# Substitutions in a minibinder against a RelE/ParE family toxin

The target was a type II toxin-antitoxin system RelE/ParE family toxin from Parabacteroides.

Target sequence: MTCEWKKTAMAELTKATKYCAKTFGKRVAEKFLDSVDHQILLLAGNPLMGIHVPELDTSRRQYRTLLVHKLFKLVYYVDEKKSVLYIVSLWDVRRAPSTLISRIRKKKT

Starting binder sequence: MSEEERKKKQKKALKKIIKLISKAIEIYDEDKNESHYILNEAMNILSDIDIDDDELWDMYNFGAPDKEGMEKMLKRAKELLAEL

Co-folded model of the target and the binder:
């Protein structure tokens, strides 16, 4: 199964990576990206390994989360007909869960 | 939160993490997908507690989630519990 990043999720990855590089240095940012890449490879081989989060569900999509770093989760859903996994957010686990729910609901519109 | 309350929360969480990783190892040959799901559940519990241990996170982030990899993670989780 292939993994595709939605534009907002890619922007979040870019922002997280830039923050990490500025705050902790380039080597730490590269290690972070390597961690994300490794977990995405595992996820492509096992799309259902992420925890289903019913609070995020919409009428069309069931959302799952996967920890890809101690501070970050991927939020994704699977389109079985297309055999594609769509990453909709890279979520900082320190932020309030209600903010994530609002972002997922707003993406429908 | 007092230091005693924080350590009690950490011990309770680590005991649960150890049980979940042990179950993930036990079922791996029968249901690899459920094994990986349970391992992810254990790591979500770890993310919720204030334990600063890069070694266990590196094993999860960069290691293969097979029996050998999960046994190393289990050993490290037990070491962390013993250190509290």
């Amino acid at each position: 199964m292939t993994c595709e990043w939605k534009k907002t999720a890619m922007a979040e990855l870019t922002k997280a990576t830039k923050y990490c590089a500025k705050t902790f240095g380039k080597r730490v940012a590269e290690k972070f990206l390597d961690s994300v890449d490794h977990q995405i490879l595992l996820l492509a081989g096992n799309p259902l390994m992420g925890i289903h989060v019913p609070e995020l569900d919409t009428s069309r999509r069931q959302y799952r989360t996967l920890l890809v770093h101690k501070l970050f989760k991927l939020v994704y859903y699977v389109d079985e007909k297309k055999s594609v996994l769509y990453i909709v957010s890279l979520w900082d686990v320190r932020r309030a869960p209600s903010t994530l729910i609002s972002r997922i609901r707003k993406k429908k519109t | 939160m007092s230091e005693e309350e924080r350590k009690k929360k950490q011990k309770k969480a680590l005991k649960k993490i150890i049980k979940l990783i042990s179950k993930a190892i036990e079922i791996y040959d029968e249901d690899k997908n459920e094994s990986h799901y349970i391992l992810n559940e254990a790591m979500n519990i770890l993310s919720d507690i204030d334990i600063d241990d890069d070694e266990l996170w590196d094993m999860y982030n960069f290691g293969a989630p097979d029996k050998e990899g999960m046994e190393k993670m289990l050993k490290r989780a037990k070491e962390l519990l013993a250190e509290l």

All structures and binding effects described here were predicted by computation, and none was measured in a laboratory.

Trial 1. Changing tyrosine 37 to aspartate, in the binder's second helix, was computed to be unfavorable relative to the starting design. The tyrosine had rested against Gly50 and Ile51 in a target loop, and the variant could not be placed on the target with confidence. A short, charged side chain was probably a poor replacement for a ring covering this largely nonpolar patch.

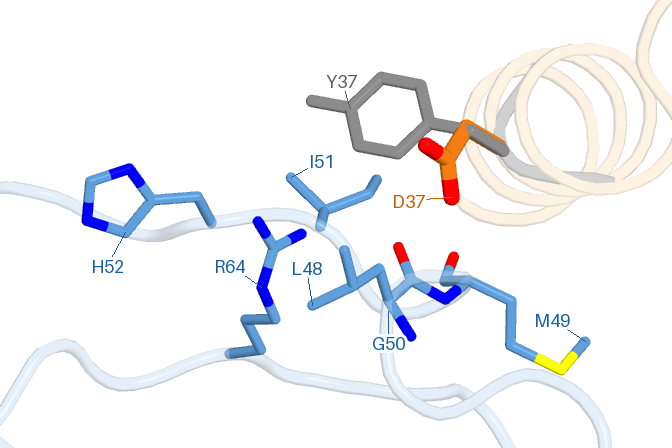
Tyrosine 37 (old side chain, gray) to aspartate (new, orange), laid onto the earlier pose near target Met49, Gly50 and Ile51 (blue). The close-ups each come from a single predicted structure, whose polar contacts are dashed; the text counts only contacts that most of the models share.

Trial 2. In the binder's third helix, the substitution of tryptophan 57 to valine was computed to be unfavorable. The tryptophan had lain against target Leu67 and Lys70, and no reliable binding arrangement emerged without it. Valine kept the position hydrophobic but was likely too small to reach both residues.

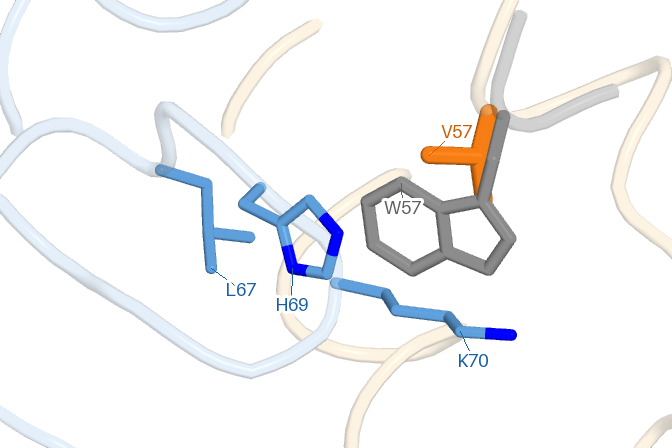
Tryptophan 57 to valine, overlaid on the earlier pose, with target Leu67, His69 and Lys70.

Trial 3. Histidine 36 to arginine, in the binder's second helix, gave an unfavorable computed result. The histidine had formed a hydrogen bond to target Asn46 and touched Met49, whereas arginine left the binder's placement uncertain. A long, flexible, charged chain may have fitted this spot less well than a compact ring.

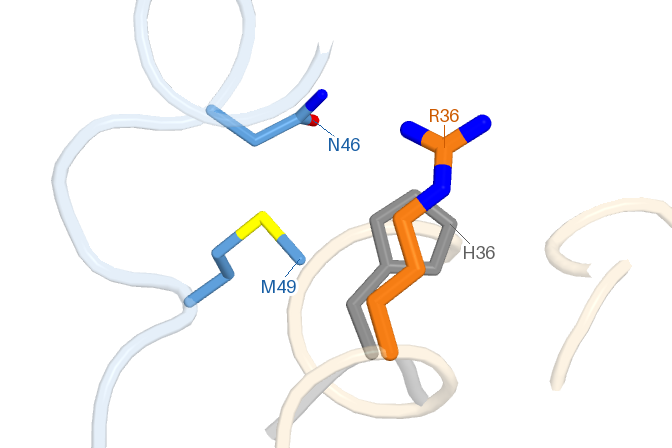
Histidine 36 to arginine, beside target Asn46 and Met49.

Trial 4. At the same binder position, histidine 36 to asparagine was computed to be unfavorable. Asparagine can often mimic a histidine hydrogen bond, but there was no dependable model to show whether it reached target Asn46. Together with the arginine result, this suggested that hydrogen-bonding ability was not enough, and that the ring's contact with target Met49 mattered.

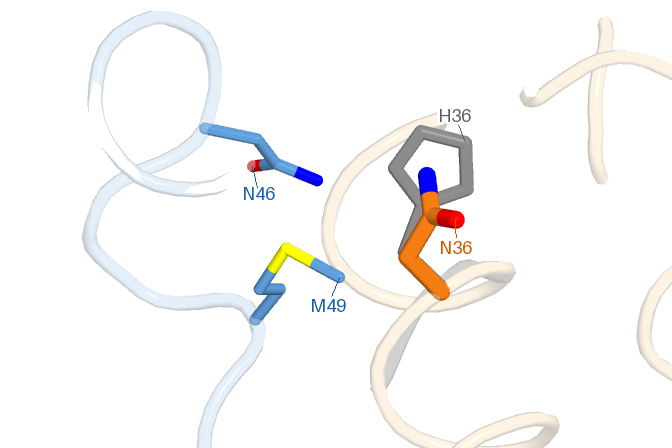
Histidine 36 to asparagine, with target Asn46 and Met49.

Trial 5. The substitution of asparagine 33 to aspartate, in the binder's second helix, was computed to be unfavorable. The original amide had sat against target Asn46 and hydrogen-bonded to it, while the variant had no convincing placement. Aspartate has nearly the same shape, so the likely cause was its negative charge or its inability to donate a side-chain hydrogen bond.

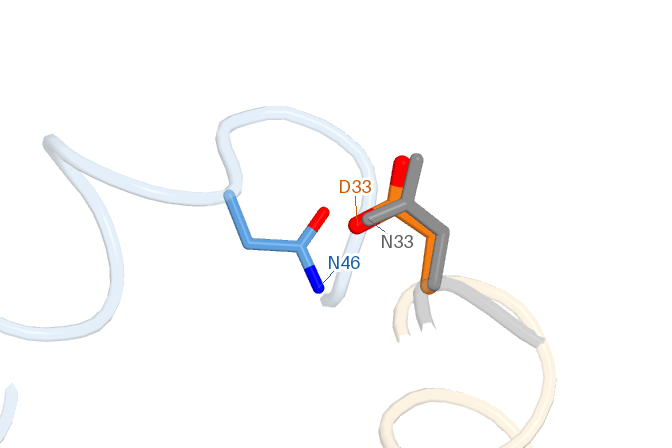
Asparagine 33 to aspartate, superimposed on the earlier pose next to target Asn46.

Trial 6. Proline 65 to leucine, in the loop after the binder's third helix, was computed to be neutral and was not kept. Leucine touched target Leu42 just as proline had, while binder Asn61 lost its hydrogen bond to target Ser35. Exchanging one nonpolar contact for another apparently offered little.

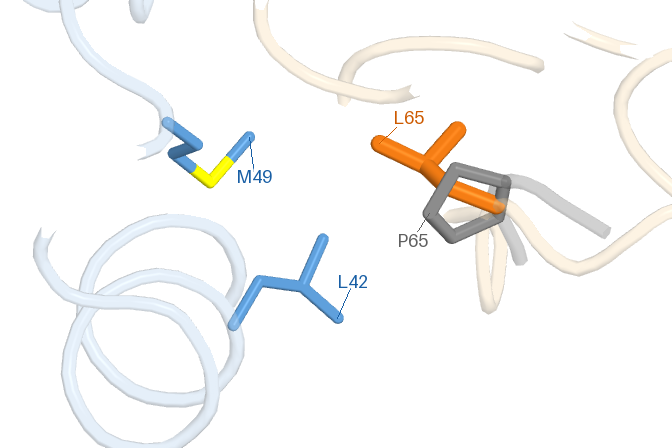
Proline 65 to leucine, near target Leu42 and Met49.

Trial 7. Changing the binder's tryptophan 57 to tyrosine was computed to be unfavorable. As with valine, no trustworthy complex was predicted once the tryptophan lying on target Leu67 and Lys70 was gone. An aromatic ring alone did not suffice, which pointed to the size and shape of tryptophan's fused rings as the useful feature.

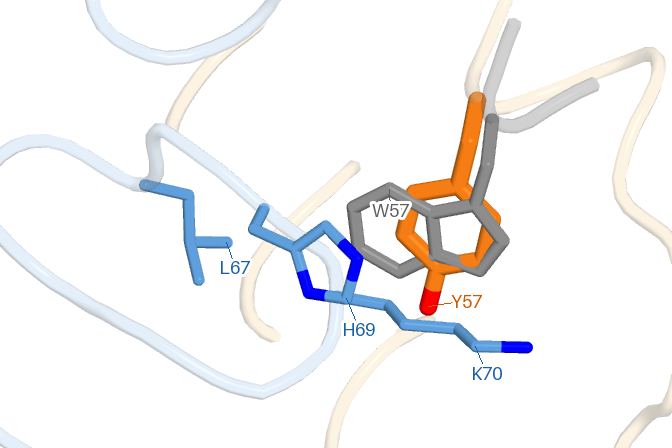
Tryptophan 57 to tyrosine, laid onto the earlier pose by target Leu67, His69 and Lys70.

Trial 8. Tyrosine 60 to glutamate, in the binder's third helix, made little computed difference, so the running best stood. The tyrosine had touched target Gln39 and Leu67, with hydrogen bonds from its backbone to Gln39 and from its side chain to the Leu67 backbone. Glutamate held no consistent contact, and the binder shifted. Binder Tyr37 moved from target Gly50 and Ile51 to Met49, binder His36 left Met49, and binder Ala64 met target His38. The new contacts may have offset the losses.

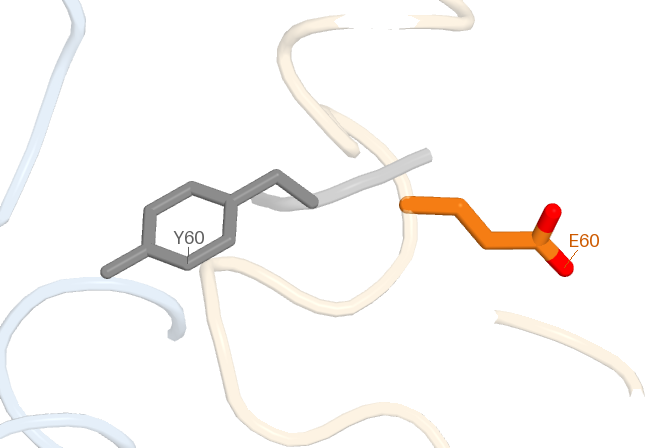
Tyrosine 60 to glutamate, with the old binder laid onto the new pose and no target residue near enough to draw.

Trial 9. The computed effect of aspartate 58 to asparagine, in the binder's third helix, was unfavorable. The aspartate had formed a salt bridge with target Lys31, and the variant could not be positioned reliably. Because asparagine preserved the size while removing the charge, the electrostatic attraction was probably what counted.

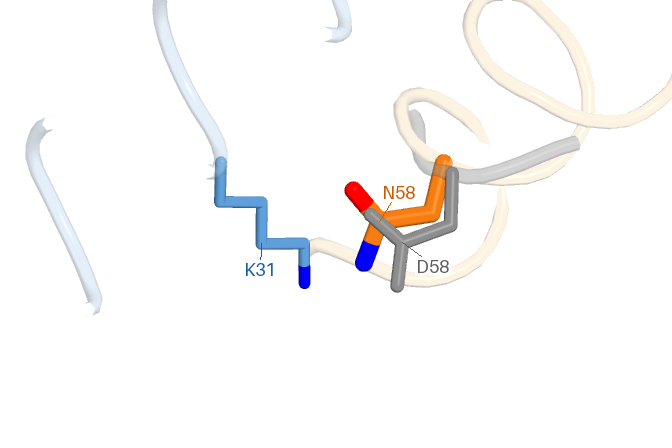
Aspartate 58 to asparagine, overlaid on the earlier pose with target Lys31.

Trial 10. Asparagine 40 to aspartate, in the binder's second helix, was computed to be unfavorable. The asparagine had leaned on target Ile51, and with aspartate no clear binding mode remained. A carboxylate is costly to strip of water, which may have made it a poor neighbor for this hydrophobic side chain.

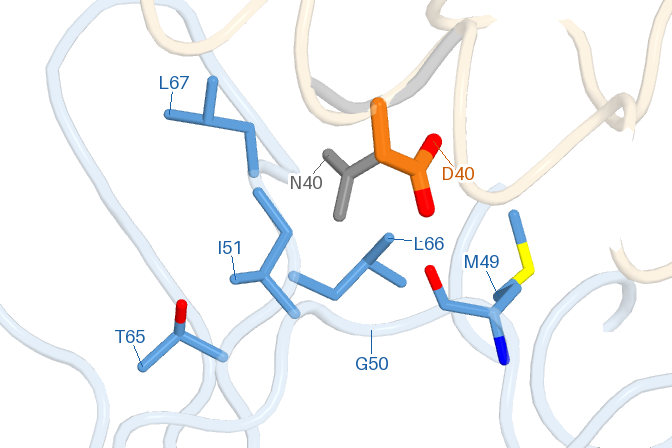
Asparagine 40 to aspartate, set onto the earlier pose near target Ile51, Thr65, Leu66 and Leu67.

Trial 11. Changing the binder's asparagine 40 to isoleucine had an unfavorable computed effect. Although a hydrophobic residue might seem a natural partner for target Ile51, which the asparagine had touched, the predicted complex became uncertain. The old contact did not explain this, though both substitutions here were consistent with a preference for a small, uncharged, polar side chain.

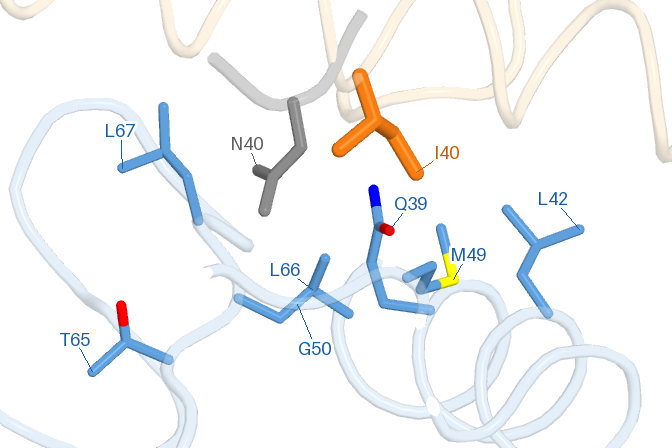
Asparagine 40 to isoleucine, among target Leu42, Met49, Thr65, Leu66 and Leu67.

Trial 12. Asparagine 61 to leucine, in the binder's third helix, was computed to be strongly favorable, and this variant became the running best. The asparagine had touched only target Ser35, to which it hydrogen-bonded. Leucine stayed against Ser35, reached target Gln39, Val68 and His69, and bonded through its backbone to His38. It probably filled the space between the target's helix and strand more completely, outweighing the lost polar contact. Elsewhere, binder Asn33 gained a backbone hydrogen bond to target Asn46, binder Tyr37 added target Met49, and binder Asn40 left target Ile51. Binder Tyr60 traded its earlier hydrogen bonds for one from its side chain to target Gln39.

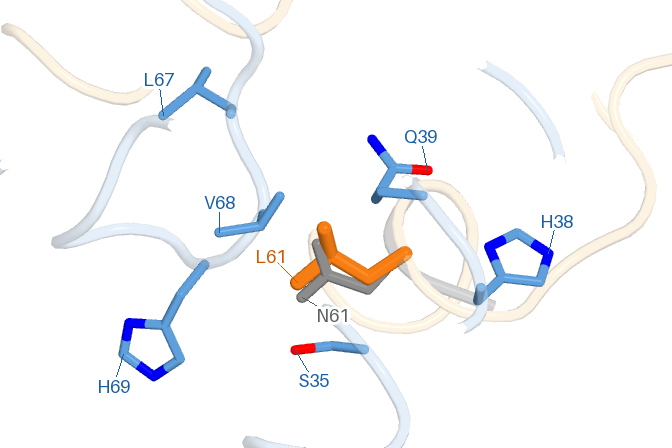
Asparagine 61 to leucine, with target Ser35, His38, Gln39, Val68 and His69.

Trial 13. With Leu61 in place, the binder substitution of asparagine 33 to threonine was computed to be favorable and was carried forward. The asparagine had rested on target Asn46 and bonded to it through the backbone. Threonine kept the packing, hydrogen-bonded through its side chain and also touched target Leu48. Its hydroxyl and methyl groups plausibly suited these adjacent polar and nonpolar residues, without the charge that aspartate had brought. Binder Asn40 also gained a hydrogen bond to the backbone of target Thr65, while binder Pro65 lost touch with target Leu42.

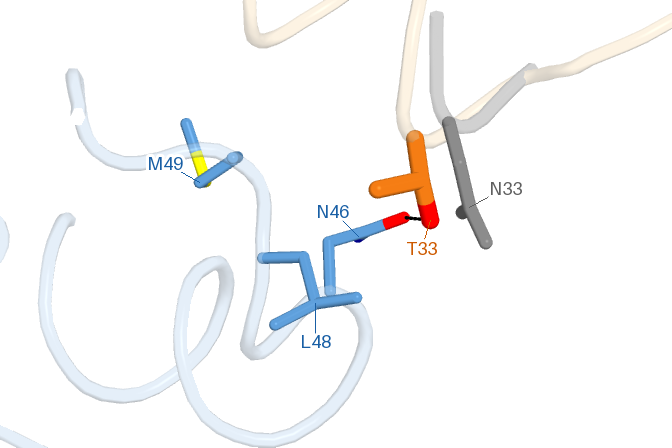
Asparagine 33 to threonine, beside target Asn46, Leu48 and Met49.

Trial 14. Histidine 36 to phenylalanine in the binder was computed to be neutral, and histidine stayed. In the running best, the histidine lay against target Leu42 and Met49, without its original hydrogen bond. Phenylalanine kept both contacts and added target Asn46. This supported the idea that a flat ring was the useful feature, although arginine and asparagine had been tried in an earlier design.

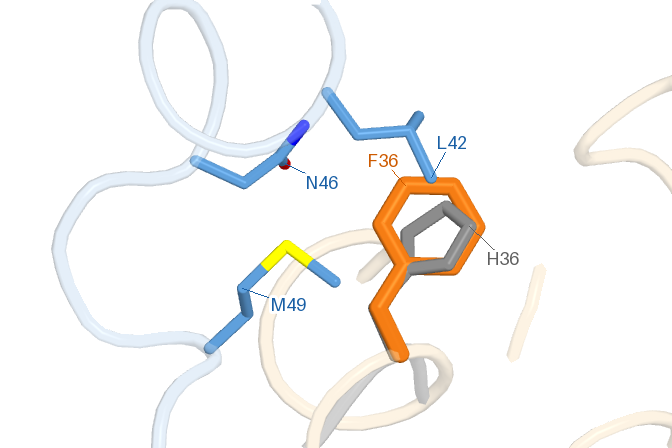
Histidine 36 to phenylalanine, near target Leu42, Asn46 and Met49.

Trial 15. At the end of the binder's third helix, phenylalanine 62 to arginine was computed to be favorable, and it joined Thr33 and Leu61 in the running best. The phenylalanine had covered target Lys31, Asp34 and Ser35. Arginine touched only Lys31 and Ser35 and put its positive charge near that of the lysine, so its own contacts did not readily explain the gain. The benefit may have come from the adjoining binder loop, where Gly63 gained a backbone hydrogen bond to target His38 and Pro65 returned to target Leu42.

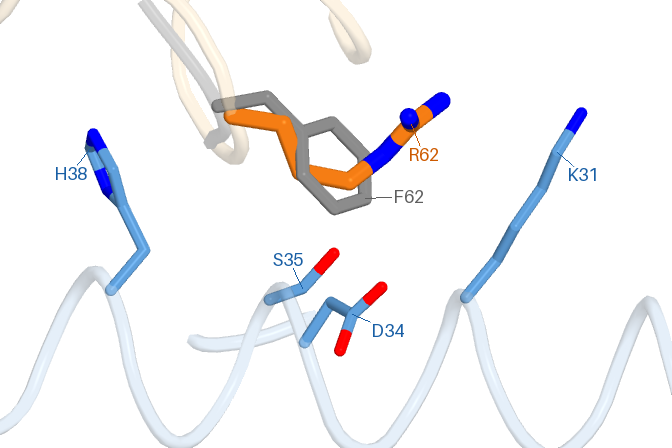
Phenylalanine 62 to arginine, with target Lys31, Asp34, Ser35 and His38.

Trial 16. Changing the binder's tyrosine 37 to arginine was computed to be unfavorable. The tyrosine had spanned target Met49, Gly50 and Ile51, whereas arginine retained only Met49. Charges of both signs had now fared worse here, suggesting that this target loop was better matched by a broad aromatic face.

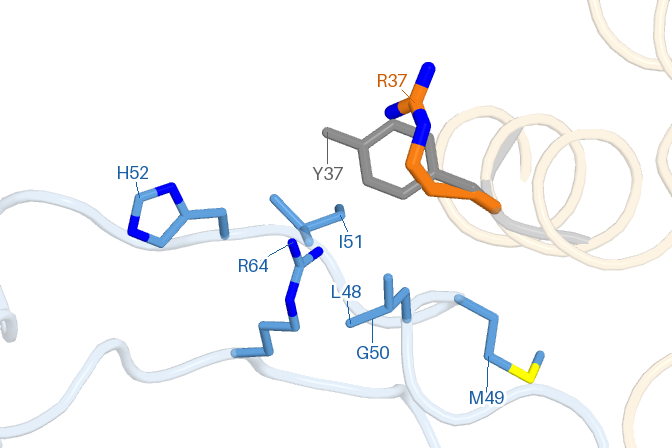
Tyrosine 37 to arginine, alongside target Met49, Gly50, Ile51 and Arg64.

Trial 17. Proline 65 to arginine, in the binder loop, left the computed result about unchanged and was not adopted. Arginine preserved the proline's contact with target Leu42, added His38 and hydrogen-bonded to Gln39. Binder Thr33 and Glu41 picked up target Met49 and Ile51, respectively, and binder Asp52 formed a salt bridge with target Lys70, while binder Asn40 lost target Leu66. The added contacts brought no clear predicted benefit, perhaps because ordering a flexible side chain carried its own cost.

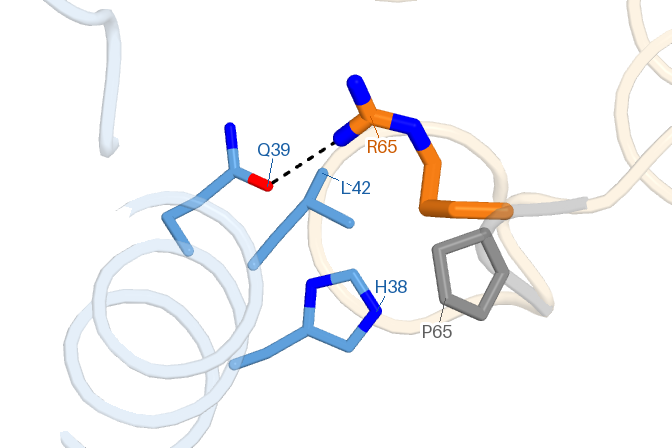
Proline 65 to arginine, next to target His38, Gln39 and Leu42.

Trial 18. The binder substitution of arginine 62 to glycine was computed to be unfavorable. Glycine removed the like-charge pairing with target Lys31 and made a backbone hydrogen bond to target His38, but gave up the packing against Lys31 and Ser35. Binder Ala64 also replaced Pro65 against target Leu42. The lost packing, or a looser backbone at the helix end, probably outweighed any relief from repulsion.

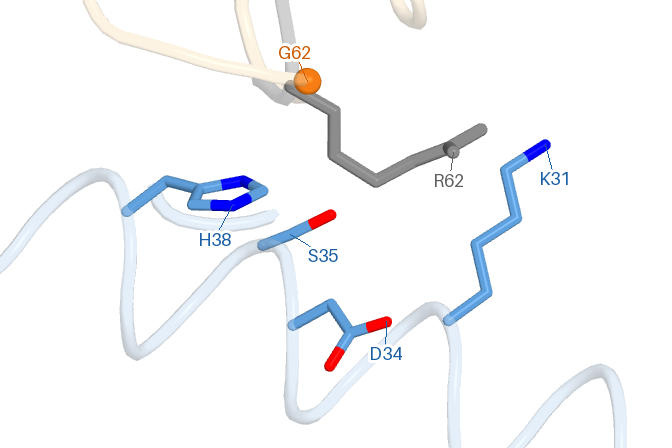
Arginine 62 to glycine, with target Lys31, Asp34, Ser35 and His38.

The best design overall combined asparagine 33 to threonine, asparagine 61 to leucine and phenylalanine 62 to arginine. It was computed to be far more favorable than the starting design, and its interface was predicted with confidence.

Final binder sequence: MSEEERKKKQKKALKKIIKLISKAIEIYDEDKTESHYILNEAMNILSDIDIDDDELWDMYLRGAPDKEGMEKMLKRAKELLAEL

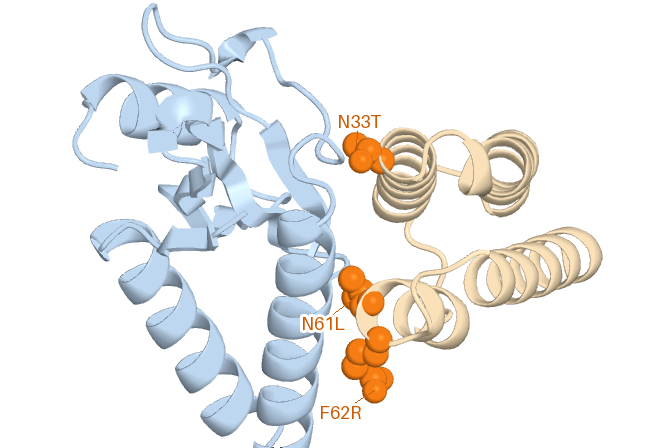
The whole final complex, with the target in pale blue, the binder in pale orange and the side chains that differ from the start as orange spheres.

Against this target, the predictions favored an interface carried by the binder's second and third helices. On the third helix, the largest gain came from leucine at position 61, a nonpolar side chain reaching from target Ser35 and Gln39 across to Val68 and His69. The predictions also favored tryptophan at 57 against target Leu67 and Lys70, and arginine over phenylalanine or glycine at 62. A negative charge at 58 was preferred in the starting design, although its salt bridge was absent from the final model.

On the second helix, they favored threonine at 33 beside target Asn46 and Leu48, a ring at 36 against target Leu42 and Met49, tyrosine at 37 across target Met49 to Ile51, and asparagine at 40. In the final model, binder Asn44 also hydrogen-bonded to target Lys73, and binder Ser47 and Asp54 engaged target Lys70, but these positions were never varied. Binder position 65 tolerated both leucine and arginine, and position 60 accepted glutamate with a shift in pose.

The predictions argued against aspartate at binder positions 33, 37 and 40, arginine at 36 and 37, asparagine at 36, isoleucine at 40, smaller side chains at 57 and glycine at 62. Many of these were tried only in the starting design and left no reliable structure, so the reasons remained tentative. Overall, the predictions favored keeping rings on the target's nonpolar patches and extending the packing around them, while extra contacts alone did not guarantee a gain.